Supplementary Note: Stepwise substitutions in a two-helix minibinder directed at bacterial hypoxanthine phosphoribosyltransferase

The target is hypoxanthine phosphoribosyltransferase from Bacteria; the sequence used may be one domain of it.

Target sequence: MSELVMRPLIPAAKLAERIATLGAEITRDYKGRKVTLIGVLKGSFVFLADLARAIDLECEIEFIGVSSYEGMHSTGQVRIQTDLTKDMEGQDIILVEDIIDTGTTIDYLSQVFALRKPRSLKVCSLLSKPEAHKTKLTIHYTGFEISKEFVVGYGLDYNGLYRNLPDLMQVVS

Starting binder sequence: GFGNLTARQRRGYRYFREGLARLRRLRRQPGARSPEMRRRIRNLARAIESLIFHYFDAAMRRELLRELRQ

A model of the two together, with the target as the first chain:
Amino acid sequence: MSELVMRPLIPAAKLAERIATLGAEITRDYKGRKVTLIGVLKGSFVFLADLARAIDLECEIEFIGVSSYEGMHSTGQVRIQTDLTKDMEGQDIILVEDIIDTGTTIDYLSQVFALRKPRSLKVCSLLSKPEAHKTKLTIHYTGFEISKEFVVGYGLDYNGLYRNLPDLMQVVS
Amino acid sequence: GFGNLTARQRRGYRYFREGLARLRRLRRQPGARSPEMRRRIRNLARAIESLIFHYFDAAMRRELLRELRQ
């Protein structure tokens, strides 16, 4: 009965074009080095897959799983439920997110991984909502900046659905 | 004292010691009660807790968590 009403926001062709540019930037910045991409599940899985294929370097792929802090929806706090299985000391790390709105999750994860002594640690996000940021944060690679739009598709979900849509879609109802 | 730590656990213990020292320094700084600094301290403490769970077994976790809270 009540289905989401949505319209295209960023079509697949524009996503591919931008991701190629991001991959070239990372390739240039890390020339001669291996990079390790750490995707934050689940939303980043589509973006990370396409980004990794756009990077012309030796590239390792890792994922972490996070969840809401138990019973604390209003805080936006997360904890790591599925952590890495390999050592990251001395590695060049890029944390990969689908969207950064308040920045609280990526700020926390950055602190978690910094304690594990990587050689470098940077943040890449497909989408950023700079007007929603609540922390001082640096996003080193940003796909697109958006405003207040609620977005699904290309890995992003609503109630676990729509992740498989090829476009980023704005929810209008 | 912990007995037969693996190489991985010894690395984790080093990270724990460095993180804990950093946390205690932040707590002693002027302005540590500001909202921004309180969030940083809280997040660092949670990050150290995550490190404890990642590198150590249940018995070691209990001891390290107790030390973290001191």

The structures described here are computed models, and the binding outcomes were likewise derived from those models' interfaces, not measured in an experiment.

Step 1. The first substitution was R40H, in helix 2 of the binder. With R40H taken on, the binder's engagement with the target was predicted to be preserved, so the working design stayed as it was. R40 had made only marginal contact with target Q111, on the helix that runs through target residues 104 to 116. H40 packed against Q111 and hydrogen-bonded to it. The added contact brought no predicted gain, and the contacts do not explain why.

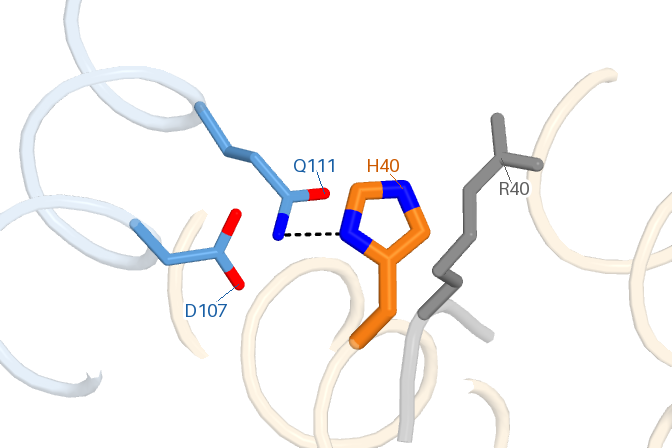
Close-up of R40H near target residues D107 and Q111, with the old side chain in gray, the new one in orange and the target's residues in blue. Each close-up shows one of several predicted models, with close polar atoms joined by dashes; the text follows the consensus of the predictions, so the two can differ.

Step 2. R11H/R14K changed two positions in helix 1 of the binder. In the R11H/R14K variant, recognition of the target was predicted to be poorer, and neither substitution was kept. R11 had formed a salt bridge with target D87, and R14 one with target E89, both in a loop. H11 hydrogen-bonded to E89 instead, while K14 had no stable contact. Binder Y15 also lost its packing on E89, although S50 and Y55 gained hydrogen bonds to target R116 and D87. The loss of two charge pairs with an acidic loop probably outweighed these gains, but the two substitutions were not separated.

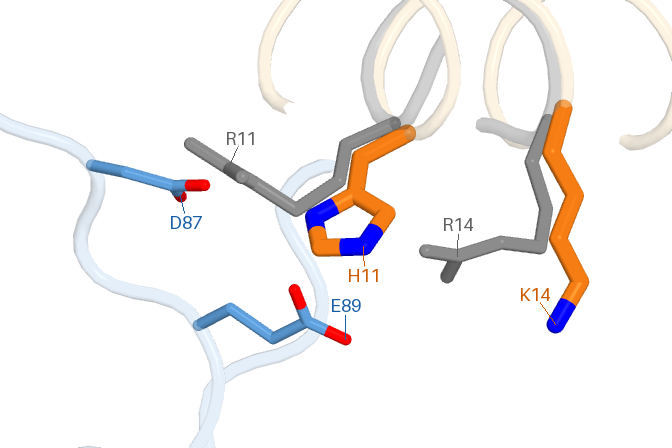
Close-up of R11H/R14K, with target residues D87 and E89.

Step 3. L51N replaced a nonpolar side chain in helix 2 of the binder with a polar one. Put simply, L51N was predicted to make this binder stick to the target much more tightly, and N51 was carried forward. L51 had packed on target L115. The side chain of N51 instead hydrogen-bonded to the backbone of target V112 and to target R116. Nearby, binder Y15 gained packing on L115 and a hydrogen bond to the backbone of R116, and E18 packed on K117. The likely reason is that asparagine can hydrogen-bond to polar groups that leucine cannot satisfy.

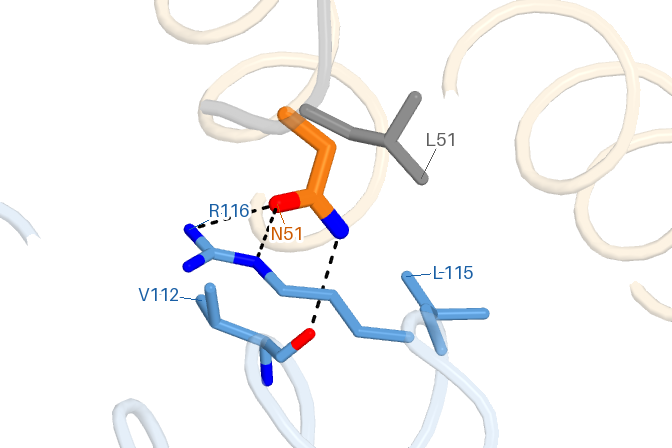
Close-up of L51N, with target residues V112, L115 and R116.

Step 4. N51L/H54S restored leucine at position 51 and shortened the side chain at position 54, both in helix 2. For the binder in complex with the target, N51L/H54S was predicted to be an affinity-reducing change, and the working design kept N51 and H54. L51 packed on target L115 again but gave up the hydrogen bonds to V112 and R116. S54 kept the hydrogen bond to target D83 but not the packing on D83 and R116. Binder Y15 also lost its hydrogen bond to the backbone of R116. The lost polar contacts at position 51 fit the result, though the smaller serine may have contributed.

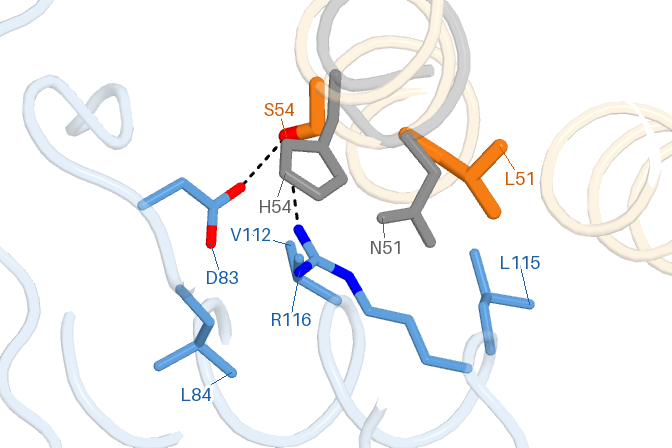
Close-up of N51L/H54S, with target residues D83, L84, V112, L115 and R116.

Step 5. R40H/Y55F brought back the histidine of step 1, now alongside N51, and removed a hydroxyl at position 55 in helix 2. With R40H/Y55F taken on, the binder's engagement with the target was predicted to be enhanced, and both substitutions joined the working design. H40 now hydrogen-bonded to target D107 and Q111, and its backbone also bonded to Q111. F55 kept the packing on R116 that Y55 had made. Binder E36 and R39 gained contacts with target T135 and K134, while E18 lost its packing on K117. R40H alone had been neutral in the starting design, so the gain may come from Y55F, from the pair or from the changed background.

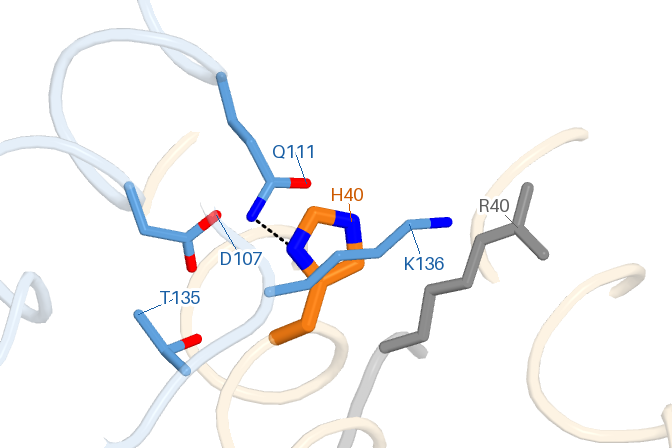
Close-up of R40H in the later background, with target residues D107, Q111, T135 and K136.

Step 6. Y15E/N43S altered one residue in each helix of the binder. In the Y15E/N43S variant, recognition of the target was predicted to be much poorer, and the working design was retained. Y15 had packed on target E89, L115, R116 and K117, with hydrogen bonds to E89 and to the backbone of R116. N43 had hydrogen-bonded to D107 and the backbone of T104 and packed on Y108. The variant's modelled placement was too uncertain for its new contacts to be read. Glutamate lacks an aromatic ring and would bring negative charge near E89, a plausible liability, but the share due to N43S is unknown.

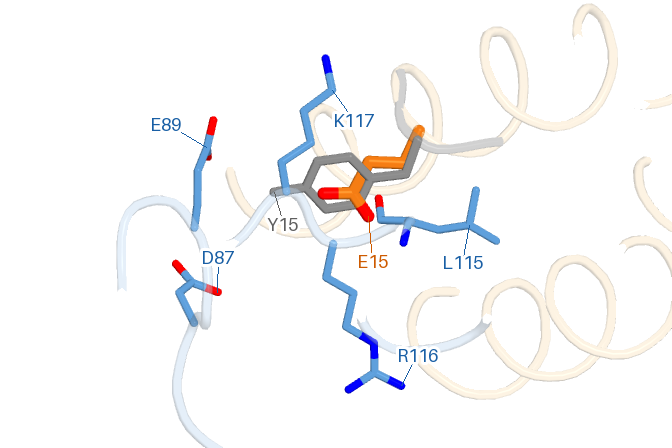
Close-up of Y15E, with target residues D87, E89, L115, R116 and K117.

Step 7. R46K/A47V changed two neighbouring residues in helix 2. Put simply, R46K/A47V was predicted to make this binder stick to the target far less tightly, so R46 and A47 stayed. R46 had packed on target Q77 and Y108 and hydrogen-bonded to the backbone of V78; K46 kept only the packing on Q77. V47 touched more of the target helix than A47 had, adding Y108 and L115 to Q111 and V112. The binder shifted, however, and the contacts of E36 and R39 with T135 and K134 disappeared. The bulkier valine may have forced that shift, but the pair leaves this unresolved.

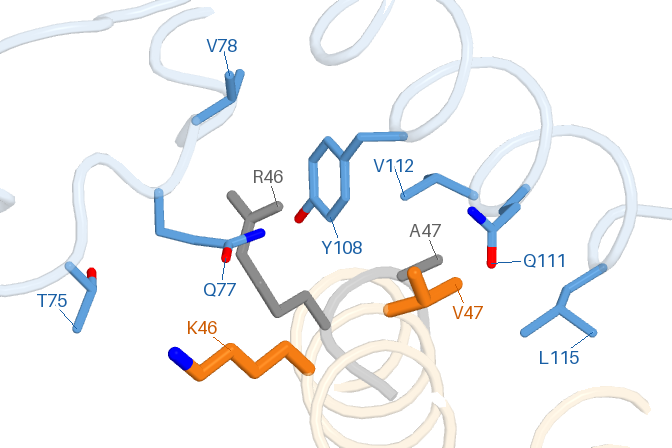
Close-up of R46K/A47V, with target residues T75, Q77, V78, Y108, Q111, V112 and L115.

Step 8. F55A cut the aromatic side chain at position 55 in helix 2 down to a methyl group. For the binder in complex with the target, F55A was predicted to be a strongly affinity-reducing change, and F55 remained. F55 had packed on target R116, whereas A55 had no stable contact. Elsewhere, E36 lost its packing on T135, R39 its hydrogen bond to the backbone of K134, and N43 its hydrogen bond to the backbone of T104. The simplest inference is that alanine is too small to replace the ring's packing on R116.

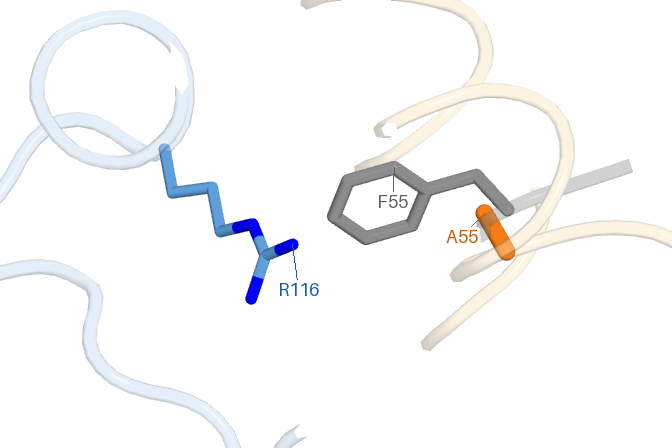
Close-up of F55A, with target residue R116.

Step 9. R46L/S50L placed two nonpolar side chains in helix 2, facing the target's helix and the nearby strand residue I80. With R46L/S50L taken on, the binder's engagement with the target was predicted to be severely impaired, and the working design kept R46 and S50. L46 still packed on target Q77 and Y108 but lost the hydrogen bond to the backbone of V78. S50 had hydrogen-bonded to and packed on Y108; L50 packed on I80 and V112. Binder H54 lost its hydrogen bond to D83. The polar contacts given up may have cost more than the new nonpolar packing returned.

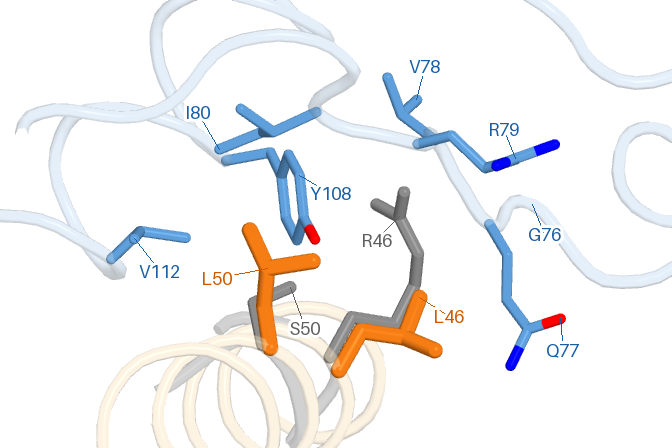
Close-up of R46L/S50L, with target residues G76, Q77, V78, R79, I80, Y108 and V112.

Step 10. Y15R/L44T replaced the helix 1 tyrosine with a charged residue and a helix 2 leucine with a small polar one. In the Y15R/L44T variant, recognition of the target was predicted to be far poorer, and neither change was kept. Y15 had made the contacts described in step 6, and L44 had packed on target Q111 and L115. The variant could not be placed with confidence, so its contacts cannot be compared. Arginine would put positive charge beside target R116 and K117, which may be unfavorable, although L44T could also have contributed.

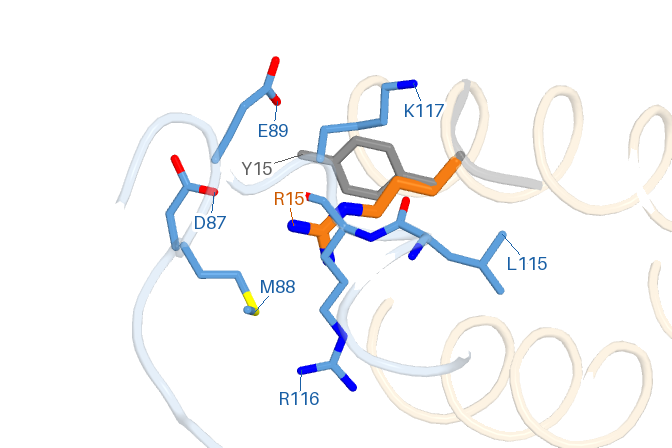
Close-up of Y15R, with the variant laid onto the earlier design's pose and target residues D87, M88, E89, L115, R116 and K117.

Step 11. Y15H/L44I made milder changes at the same two positions. Put simply, Y15H/L44I was predicted to make this binder stick to the target far less tightly, leaving Y15 and L44 in place. H15 packed on target R116 and K117 but lost the contacts with E89 and L115 and the hydrogen bond to the backbone of R116. I44 packed on Q111 but no longer on L115. R11 gained a salt bridge with E89, while E36 and H40 lost contacts with the target. Histidine's smaller ring apparently did not replace tyrosine's wider set of contacts, though L44I was changed at the same time.

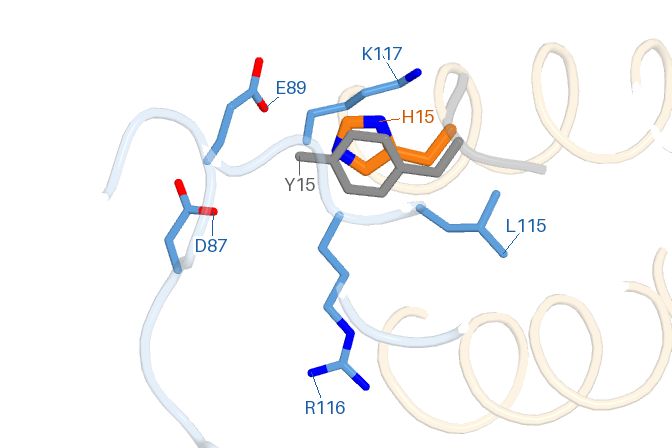
Close-up of Y15H, with target residues D87, E89, L115, R116 and K117.

Step 12. R46L/S50H paired the leucine of step 9 with histidine at position 50. For the binder in complex with the target, R46L/S50H was predicted to be an affinity-enhancing change, and both substitutions were carried forward. L46 packed on target Q77 and Y108 without the former hydrogen bond to the backbone of V78. H50 packed on I80 and V112 and hydrogen-bonded to D83, and binder A47 gained packing on Y108. Step 9 differed only in having leucine at position 50, so histidine was the better partner for L46. Its ability to pack and also hydrogen-bond to D83 is a likely reason.

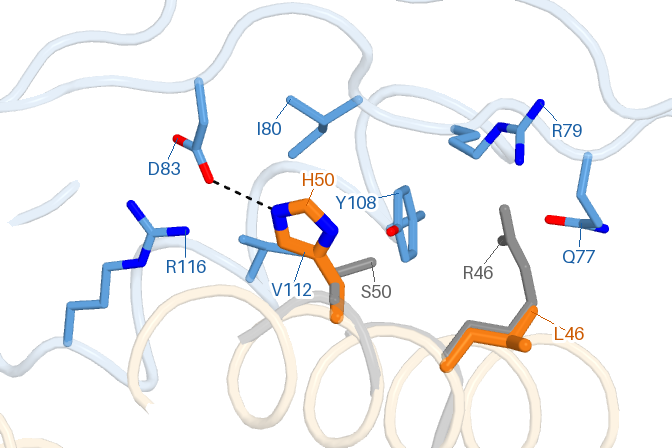
Close-up of R46L/S50H, with target residues Q77, R79, I80, D83, Y108, V112 and R116.

Step 13. H40R/H50D returned arginine to position 40 and put an acidic side chain at position 50. With H40R/H50D taken on, the binder's engagement with the target was predicted to be severely impaired, and both histidines stayed. R40 made only slight contact with target Q111, losing the hydrogen bonds of H40 to D107 and Q111. D50 hydrogen-bonded to and packed on Y108 but lost the contacts with I80, V112 and D83. Binder N43 also lost its hydrogen bonds to D107 and the backbone of T104. Repulsion between D50 and target D83 is plausible, but the effects of the two substitutions cannot be separated.

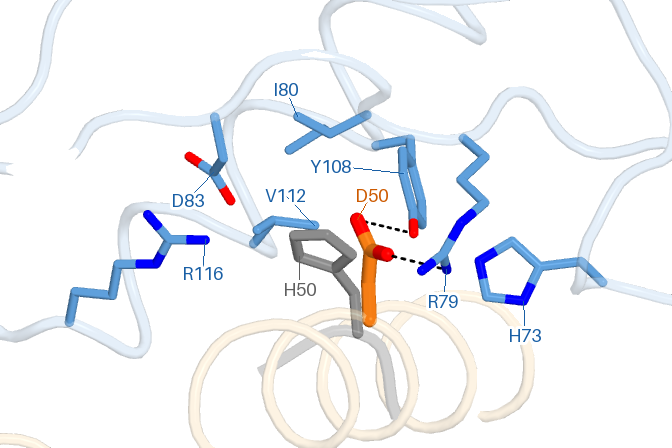
Close-up of H50D, with target residues H73, R79, I80, D83, Y108, V112 and R116.

Step 14. E18Y/H50Y introduced a tyrosine into each helix. In the E18Y/H50Y variant, recognition of the target was predicted to be far poorer, and the working design kept E18 and H50. E18 had formed a salt bridge with target K117, and H50 had packed on I80 and V112 and hydrogen-bonded to D83. No reliable placement emerged for the variant, so its contacts remain unknown. Tyrosine cannot supply the negative charge that E18 offered K117, but the larger side chain at position 50 may have mattered as well.

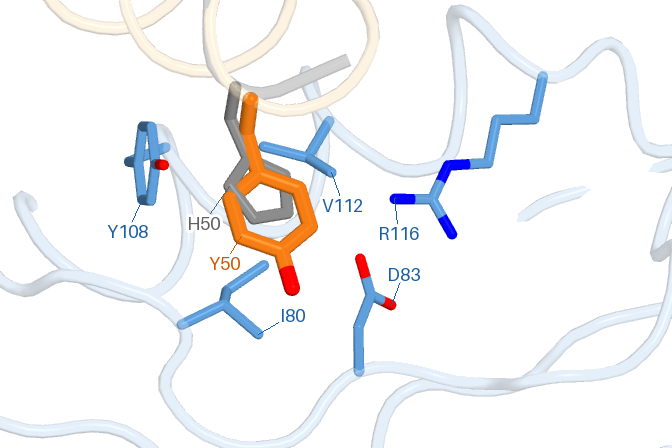
Close-up of H50Y, with the variant laid onto the earlier design's pose and target residues I80, D83, Y108, V112 and R116.

Step 15. Y15Q/N51L removed the aromatic ring from helix 1 and again placed leucine at position 51. Put simply, Y15Q/N51L was predicted to make this binder stick to the target less tightly, and neither change was adopted. Q15 packed on target L115 and R116 but lost its contacts with E89 and K117 and the hydrogen bond to the backbone of R116. L51 packed on L115 in place of the hydrogen bonds to V112 and R116. L44, H54 and F55 also lost packing. Both substitutions gave up polar contacts, which fits the decline without dividing it between them.

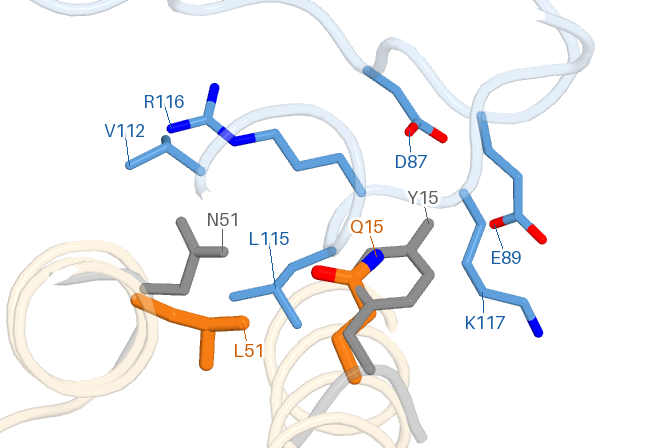
Close-up of Y15Q/N51L, with target residues D87, E89, V112, L115, R116 and K117.

Step 16. L46F/H50L changed the two helix 2 positions altered together in step 12. For the binder in complex with the target, L46F/H50L was predicted to be a strongly affinity-reducing change, and L46 and H50 were retained. The modelled binder adopted a different placement. F46 left Q77 and Y108 and packed on target I64, I80, V112, F113 and R116; L50 packed on I80, Y108 and V112 but lost the hydrogen bond to D83. Phenylalanine's bulk may not have suited the original placement, though either substitution could have caused the change.

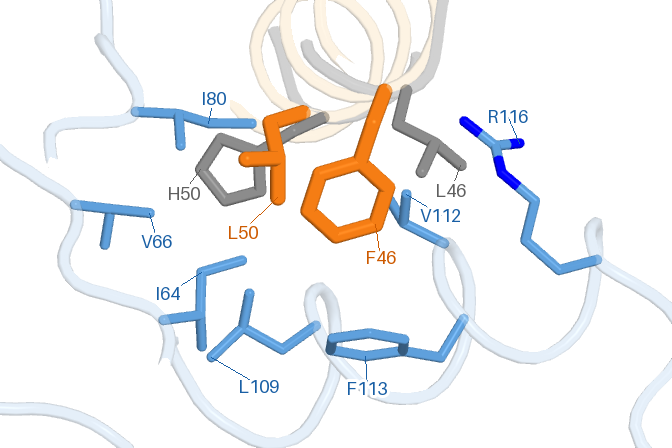
Close-up of L46F/H50L, with the old binder laid onto the new pose and target residues I64, V66, I80, L109, V112, F113 and R116.

The best design overall was the one reached at step 12. It carries R40H, R46L, S50H, L51N and Y55F, and was predicted to bind far better than the starting binder.

Final binder sequence: GFGNLTARQRRGYRYFREGLARLRRLRRQPGARSPEMRRHIRNLALAIEHNIFHFFDAAMRRELLRELRQ

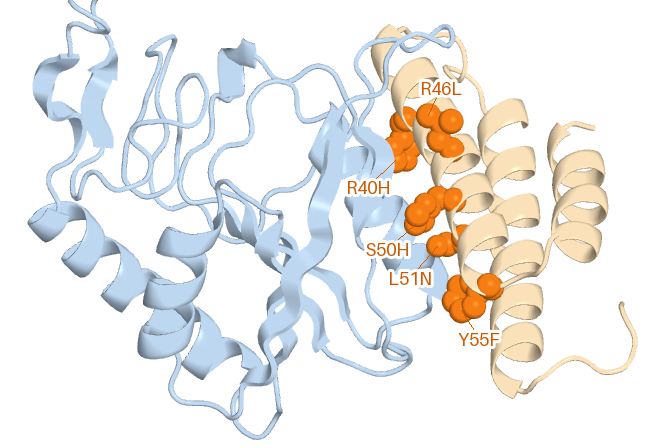
The whole final complex, with the target in pale blue, the binder in pale orange and the side chains that differ from the start shown as orange spheres.

Taken together, the predictions favor a binder that combines charge pairing at the edges of this site with close packing and hydrogen bonds along the target helix. In helix 1, they favor arginine at positions 11 and 14, facing target D87 and E89, and glutamate at 18, facing K117. The evidence is from paired substitutions, so the weight of each charge is uncertain. Tyrosine is favored at 15, where it reaches E89, L115, R116 and K117; glutamate, arginine, histidine and glutamine all accompanied losses, each alongside a second change.

In helix 2, the clearest lessons come from single substitutions: asparagine was favored over leucine at 51, where it hydrogen-bonds to the backbone of V112 and to R116, and phenylalanine over alanine at 55, where it packs on R116. At 50, histidine suited I80, V112 and D83 better than leucine when L46 was present. Aspartate and tyrosine there also coincided with losses, but within pairs. Leucine at 46 worked with H50, not with L50, so its own contribution remains open. Histidine at 40 was neutral alone and part of a later gain. N43, L44, A47 and H54 are best left unchanged on present evidence, though none was tested alone.

The predictions advise against trading hydrogen bonds for nonpolar bulk without checking the whole placement. A side chain that touches more of the target can still accompany a worse result, as at position 47.